# Substitutions in a minibinder against the RimO N-terminal domain

The target is the MTTase N-terminal domain of ribosomal protein uS12 methylthiotransferase RimO from Desulfotalea psychrophila.

Target sequence: MKFHLISLGCAKNLVDSEVVLGCLRDAGWEMTDEQDADLLLVNTCGFIQPAVEEAVEEILALVDIKADFPEKKIVVLGCLVQRYKEQLLESLPEVDLFVGTEGVANIAEYVGKLIA

Starting binder sequence: SNHLTPEQKERALRPIHKRAMAHHQRRVRRVIENSGGMSGAEVMRLVTISLIRFMEIMAIMAALL

Predicted starting complex, target first:
């Protein structure tokens, strides 16, 4: 199983992105490019308005990819999710999984359930 | 927040709209630059996809205010 991780925003997100990479590699996932990946993850920032806009733009770019390749799964995590989860669920039904900041260490379990 | 007045929402949306329009214009420019070998219908389809994304961004950003 192959994944691609997009890391947006601040130094805190970089730390969480390293945790995600480690957890997925330990679970047997291989990091690859966006075109080859089965799993598309984006780690988002929501501290300032331009970061929210950047995250929404990136999620919509992934949604466009999934329209052409429906078997790909989209996972959105990070501060944006922590702040706006309910609104994102309503606005972005194409996203397969939203993970708040507290769920980062459990990402491999959540992704495993998504794929099973 | 649910507590913004209509005037406050309009002010918040102006810079968001400007940036989203700039992204749309860049996407259209890339379509035109890469249009060698495409039919006019295919160019219009790609431009339409970009316009739909612009509208989706504006709708989502408004819902997050």
């Amino acid at each position: 199983m192959k994944f691609h991780l997009i890391s947006l925003g601040c130094a805190k997100n970089l730390v969480d992105s390293e945790v995600v990479l480690g957890c997925l590699r330990d679970a047997g996932w291989e990091m690859t490019d966006e075109q080859d990946a089965d799993l598309l993850l984006v780690n988002t920032c929501g501290f300032i308005q331009p970061a929210v806009e950047e995250a929404v733009e990136e999620i919509l770019a992934l949604v466009d990819i999934k329209a052409d390749f429906p078997e790909k799964k989209i996972v959105v995590l990070g501060c944006l999710v922590q702040r706006y989860k309910e609104q994102l669920l309503e606005s972005l039904p194409e996203v397969d999984l939203f993970v708040g900041t507290e769920g980062v260490a459990n990402i491999a379990e959540y992704v495993g359930k998504l794929i099973a | 927040s649910n507590h913004l007045t209509p005037e406050q929402k309009e002010r918040a949306l102006r810079p968001i709209h400007k940036r989203a329009m700039a992204h749309h214009q860049r996407r259209v420019r890339r379509v035109i630059e890469n249009s060698g070998g495409m039919s006019g219908a295919e160019v219009m389809r790609l431009v339409t996809i970009s316009l739909i994304r612009f509208m989706e961004i504006m709708a989502i950003m408004a819902a997050l205010l």

All structures and binding effects here are computed rather than measured, and may be mistaken.

## Step 1: Arg27→Leu

Predicted affinity for the target after Arg27→Leu: sharply reduced. In the starting design, Arg27 on the binder's first helix forms a salt bridge with target Glu57. With leucine there, the binder cannot be placed reliably on the target. The likely cost is that an uncharged side chain leaves Glu57 without its only salt-bridge partner. The starting sequence remains the working design.

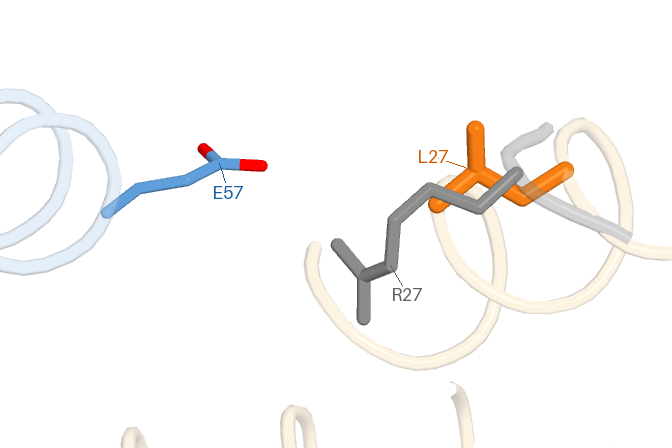
Arg27→Leu beside target Glu57, with the old side chain in gray, the new one in orange and the target in blue. Each close-up shows one of several predicted models, with close polar atoms joined by dashes; the discussion ignores those that don't recur across predictions.

## Step 2: Ile57→Phe

With Ile57→Phe, modelled binding improves greatly. Binder Ile57, on the second helix, rests against target Val56, Glu57 and Leu60. Phenylalanine keeps these contacts and also reaches target Glu53, which suggests that the broad ring covers this stretch of helix more fully.

Elsewhere, binder Arg53 gains a salt bridge to target Glu57, binder Leu64 trades target Gln87 for Leu88, and binder Glu56 comes near the similarly charged target Asp64. Phe57 enters the working design.

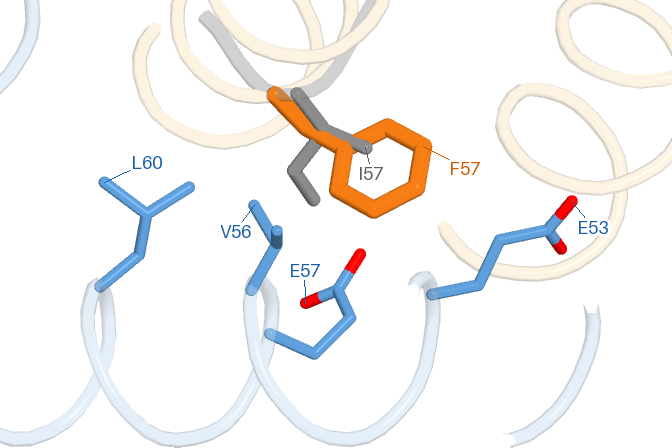
Ile57→Phe among target Glu53, Val56, Glu57 and Leu60.

## Step 3: Arg19→Asn

Arg19→Asn, applied to the working design, yields a binder predicted to hold the target more loosely. Arg19 on the first helix pairs with target Glu53, whereas the shorter, neutral asparagine only grazes it. Binder Arg45 picks up a salt bridge to target Asp68, and binder Leu64 leaves target Leu88. The lost charge pair at Glu53 is the simplest explanation, and Arg19 stays.

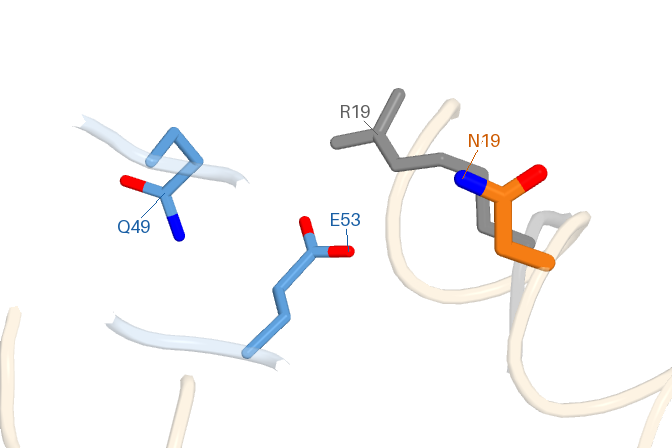
Arg19→Asn near target Gln49 and Glu53.

## Step 4: Val43→Thr

The computed verdict on the Val43→Thr variant: an essentially equivalent binder. Neither side chain at this second-helix position makes lasting contact with the target, which probably explains why a hydroxyl is tolerated. The bridge from binder Arg53 to target Glu57 drops out at no evident cost, while the one from binder Arg27 persists. The working design keeps Val43.

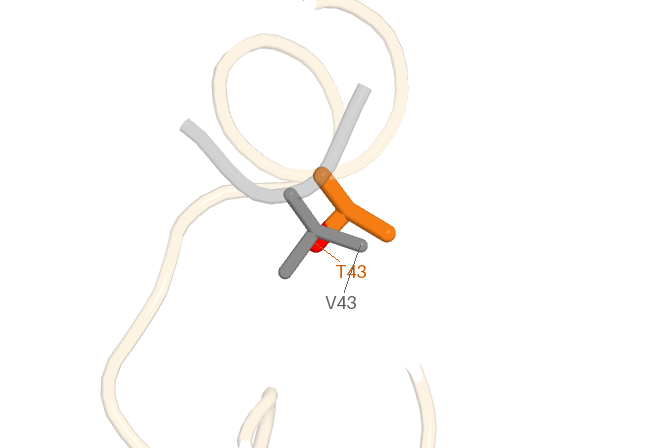
Val43→Thr, with no target residue near enough to be drawn.

## Step 5: Arg53→Met

In silico, Arg53→Met should lower affinity for the target substantially. From the second helix, Arg53 forms salt bridges with target Glu57 and Asp64 and lies against Ala61 between them. The methionine variant has no dependable bound arrangement. Methionine is long and flexible but uncharged, so reach alone seems insufficient between these acidic residues. Arg53 is retained.

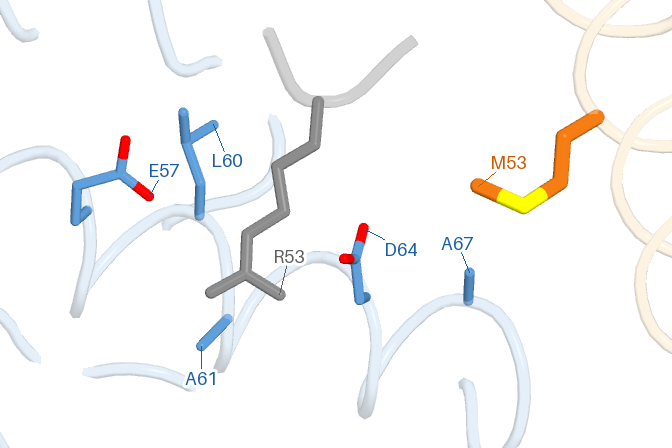
Arg53→Met laid onto the working design's pose, with target Glu57, Leu60, Ala61, Asp64 and Ala67.

## Step 6: Met61→Gln

Expected affinity after Met61→Gln: much reduced. Met61, near the end of the binder's second helix, nestles against target Val52, Glu53 and Val56. With glutamine, the placement of the binder becomes uncertain. The side chains are similar in length, so polarity is the probable problem: an amide pressed against valines gives up water without gaining hydrogen bonds. Met61 stays.

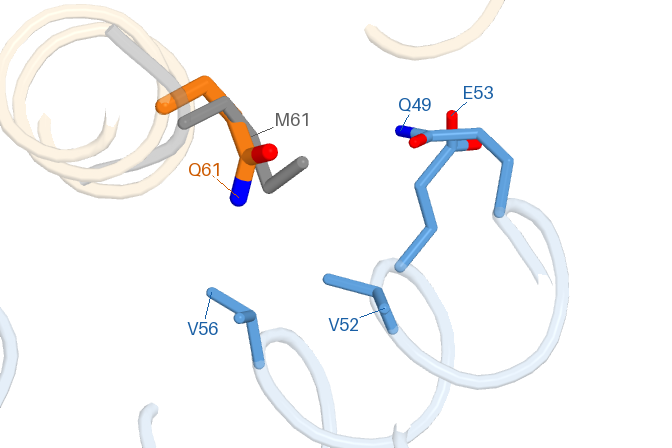
Ile-free position 61 substitution Met61→Gln laid onto the working design's pose, with target Gln49, Val52, Glu53 and Val56.

## Step 7: Ile16→Lys

As for Ile16→Lys, predicted binding suffers badly. Ile16 on the first helix leans against target Glu53, and the lysine variant gives no trustworthy complex. A lysine near a glutamate might seem helpful, so the contacts do not explain this result. One possibility is that isoleucine also supports the packing between the binder's own helices. The working design keeps Ile16.

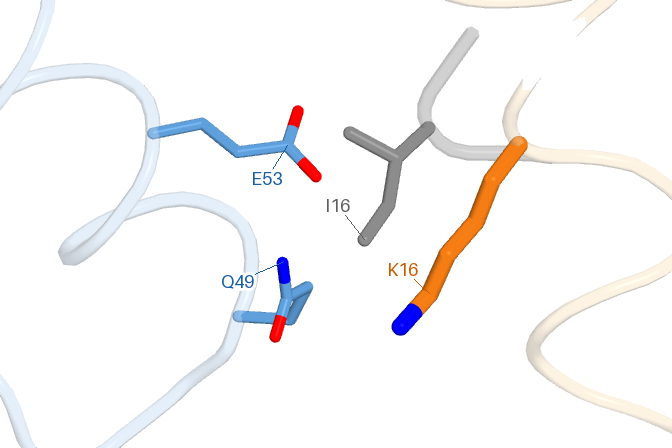
Ile16→Lys superimposed on the working design's pose, near target Gln49 and Glu53.

## Step 8: Ile60→Val

Ile60→Val yields a binder modelled as roughly equivalent to the working design. Ile60 on the second helix touches target Val56, Leu60 and Leu92. Valine, one carbon smaller, loses Leu60 but keeps the others, apparently enough for this hydrophobic patch. Binder Arg27 also loses its bridge to target Glu57, although binder Arg53 still supplies one. The substitution is not carried forward.

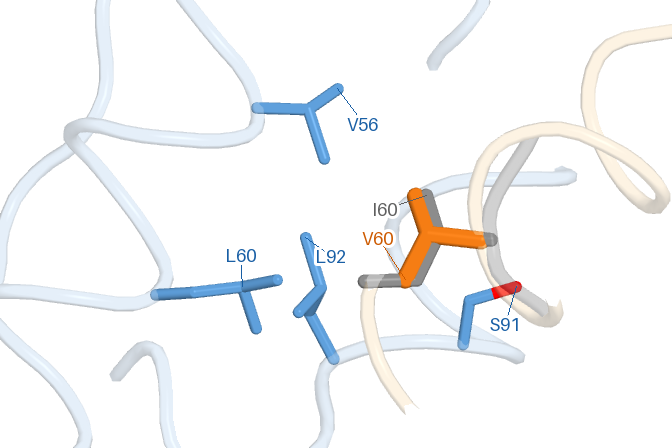
Ile60→Val with target Val56, Leu60, Ser91 and Leu92.

## Step 9: Arg53→Lys

For the Arg53→Lys variant, the predicted verdict is a severely impaired binder. Lysine preserves the salt bridge to target Asp64 but loses arginine's bridge to Glu57 and its contact with Ala61. Positive charge alone appears inadequate, perhaps because spanning both acids takes arginine's longer reach and broad guanidinium group.

Binder Arg27 lets go of target Glu57 as well. Steps 4 and 8 each tolerate the loss of one of these Glu57 bridges, so losing both may be what matters. Arg53 stays.

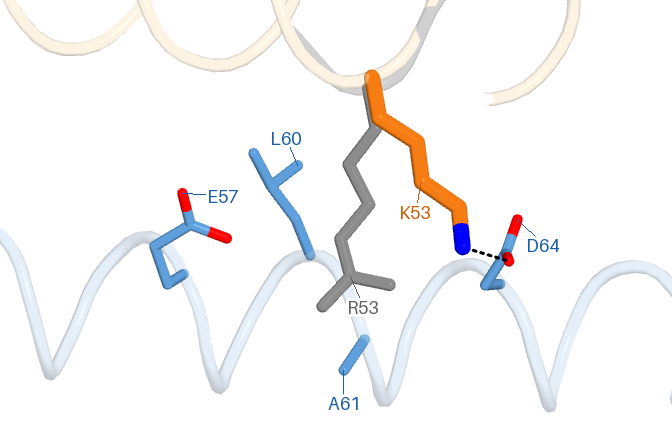
Arg53→Lys facing target Glu57, Leu60, Ala61 and Asp64.

## Step 10: Arg53→Leu

By calculation, Arg53→Leu should weaken binding greatly. Leucine might suit target Ala61, but it cannot replace arginine's salt bridges to Glu57 and Asp64, and no convincing complex emerges. Taken with the methionine and lysine variants, this points to a need for both the charge and the shape of arginine. The working design is unchanged.

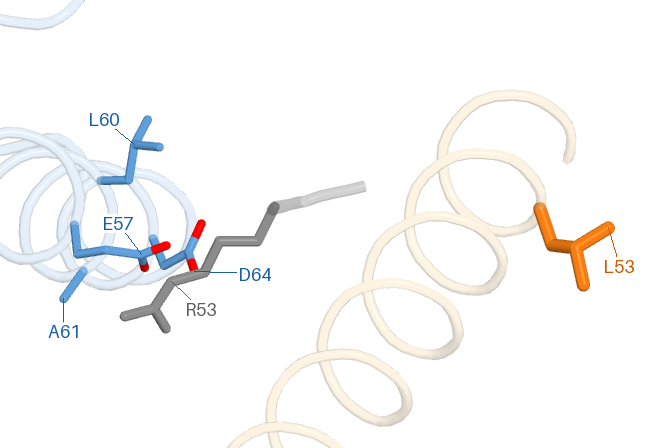
Arg53→Leu overlaid on the working design's pose, with target Glu57, Leu60, Ala61 and Asp64.

## Step 11: Ile49→Arg

Computed affinity for the target after Ile49→Arg: improved. Ile49 on the second helix makes only glancing contact with target Asp64. Arginine lies along that residue and forms a salt bridge with target Asp68, so a long, positive side chain seems a better match for this acidic end of the target helix.

Binder Arg45 also pairs with Asp68, and binder Leu64 returns from target Leu88 to Gln87. Binder Glu56 now sits near target Glu94 instead of Asp64, still beside a like charge. Arg49 joins the working design.

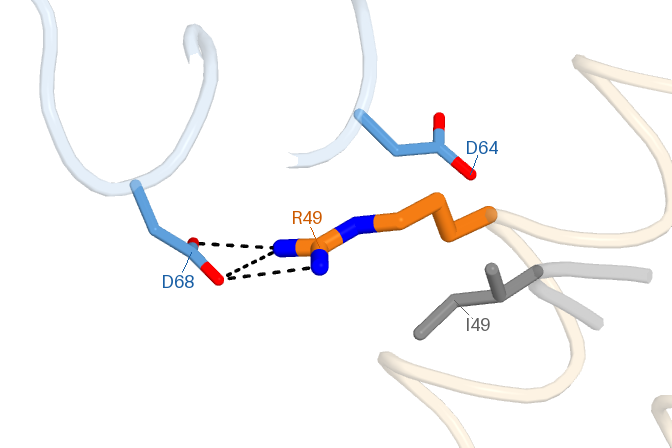
Ile49→Arg beside target Asp64 and Asp68.

## Step 12: His23→Arg

On the matter of His23→Arg, predicted binding is largely unaffected. His23 on the first helix rests on target Glu57, and arginine keeps that contact while adding a salt bridge. Binder Arg27 and Arg53 already pair with this glutamate, so another positive partner may have little to offer. His23 is kept.

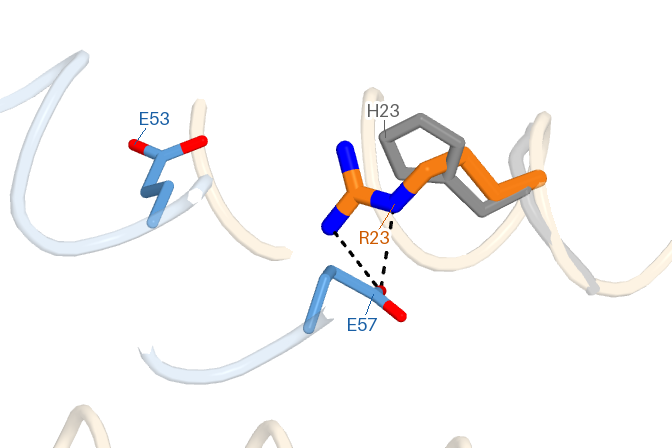
His23→Arg near target Glu53 and Glu57.

## Step 13: Glu56→Arg

Glu56→Arg, applied to the working design, is expected to yield a tighter binder. Glu56 on the second helix contacts target Leu60 but holds its negative charge close to Glu94, in a target loop. Arginine keeps the Leu60 contact, forms a salt bridge with Glu94 and donates a hydrogen bond to the backbone of target Ser91. Binder Ile60 also comes into contact with Ser91.

The gain plausibly comes from turning repulsion into attraction, helped by the new hydrogen bond. Arg56 is carried forward.

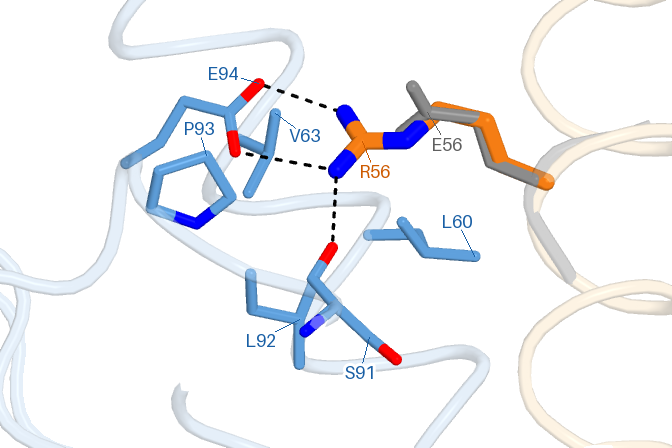
Glu56→Arg with target Leu60, Val63, Ser91, Leu92, Pro93 and Glu94.

## Step 14: Leu64→Ile

The modelled verdict on Leu64→Ile: a comparable binder. Leu64, at the tip of the second helix, sits against target Tyr84 and Gln87. Isoleucine, which branches closer to the backbone, retains only Tyr84. The Gln87 contact therefore appears to contribute little. Leu64 remains in the working design.

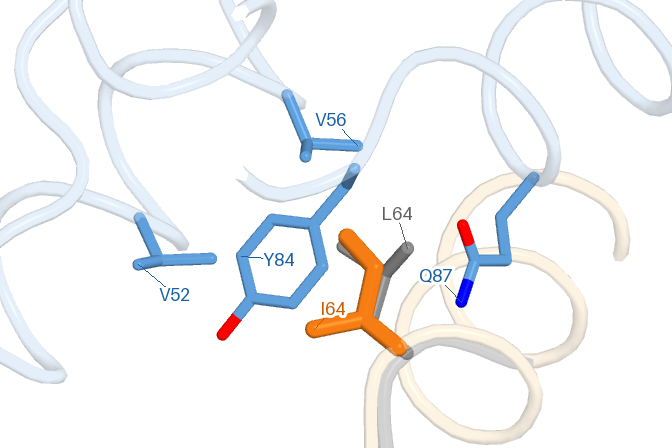
Leu64→Ile among target Val52, Val56, Tyr84 and Gln87.

## Step 15: His23→Lys

In silico, His23→Lys should leave affinity about where it is. Where the binder's histidine lies against target Glu57, lysine only brushes it and forms no salt bridge despite its charge. Close packing at this position seems dispensable, and the substitution is set aside.

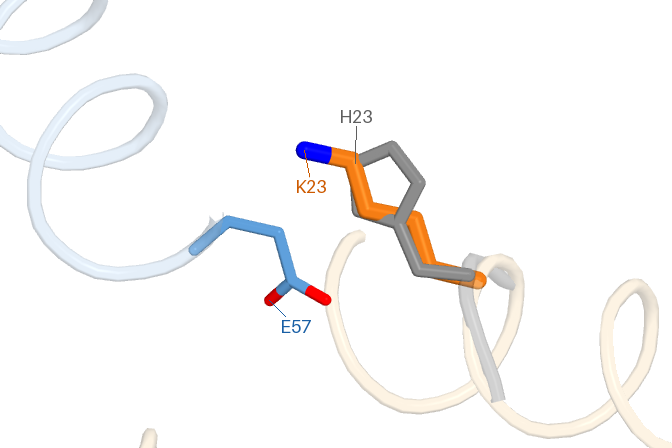
His23→Lys beside target Glu57.

## Step 16: His23→Asn

Predicted affinity after His23→Asn: essentially unchanged. The binder's asparagine replaces histidine's packing contact with a hydrogen bond to target Glu57. Histidine, arginine, lysine and asparagine each meet this glutamate differently yet fare alike, suggesting a position permissive toward polar side chains. His23 stays.

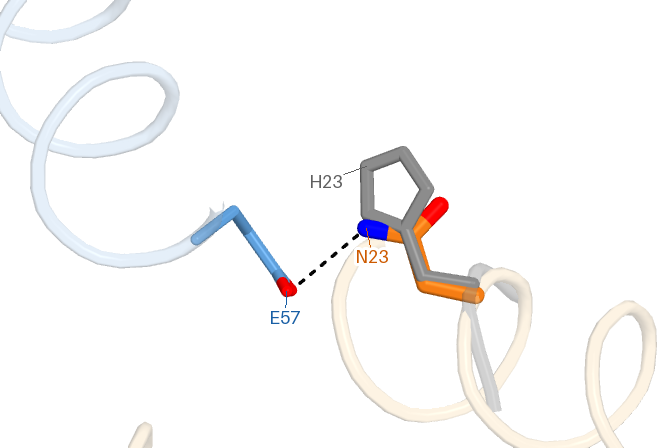
His23→Asn next to target Glu57.

## The final design and what the target wants

The best design of the series carries Ile57→Phe, Ile49→Arg and Glu56→Arg, and is predicted to bind far better than the start, with a confidently modelled interface.

Final binder sequence: SNHLTPEQKERALRPIHKRAMAHHQRRVRRVIENSGGMSGAEVMRLVTRSLIRFMRFMAIMAALL

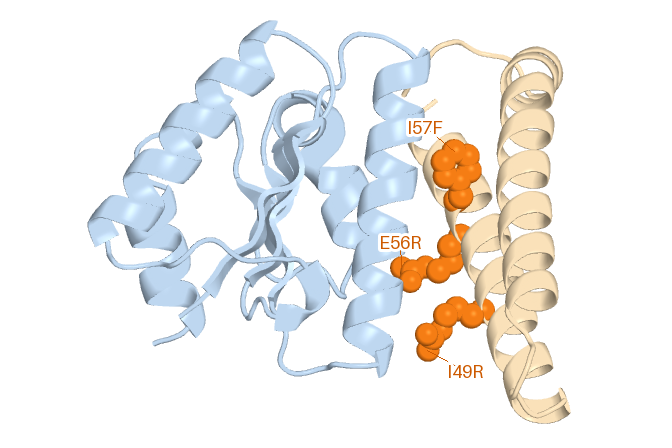
The whole final complex, with the target in pale blue, the binder in pale orange and the side chains that differ from the start as orange spheres.

The predictions favor a hydrophobic strip on the binder's second helix. Phe57, Ile60 and Met61 together cover target Val52, Val56, Leu60 and Leu92, and binder Leu64 extends the strip to target Tyr84. An aromatic ring does much better than isoleucine at position 57, while valine at 60 and isoleucine at 64 are acceptable alternatives.

Around that strip, they favor arginines facing the target's acids. Binder Arg19 meets target Glu53, Arg27 meets Glu57, Arg53 spans Glu57 and Asp64, Arg45 and Arg49 meet Asp68, and Arg56 reaches Glu94. Position 53 accepts none of the replacements tried, even lysine. Positions 23 and 43 are indifferent to the polar substitutions tested.

The predictions argue against removing the charge at binder positions 19, 27 or 53, replacing Met61 or Ile16 with a polar or charged side chain, and leaving an acid at position 56. Added positive charge appears most useful where it reaches a target acid that lacks a partner, and of little use where that acid is already paired.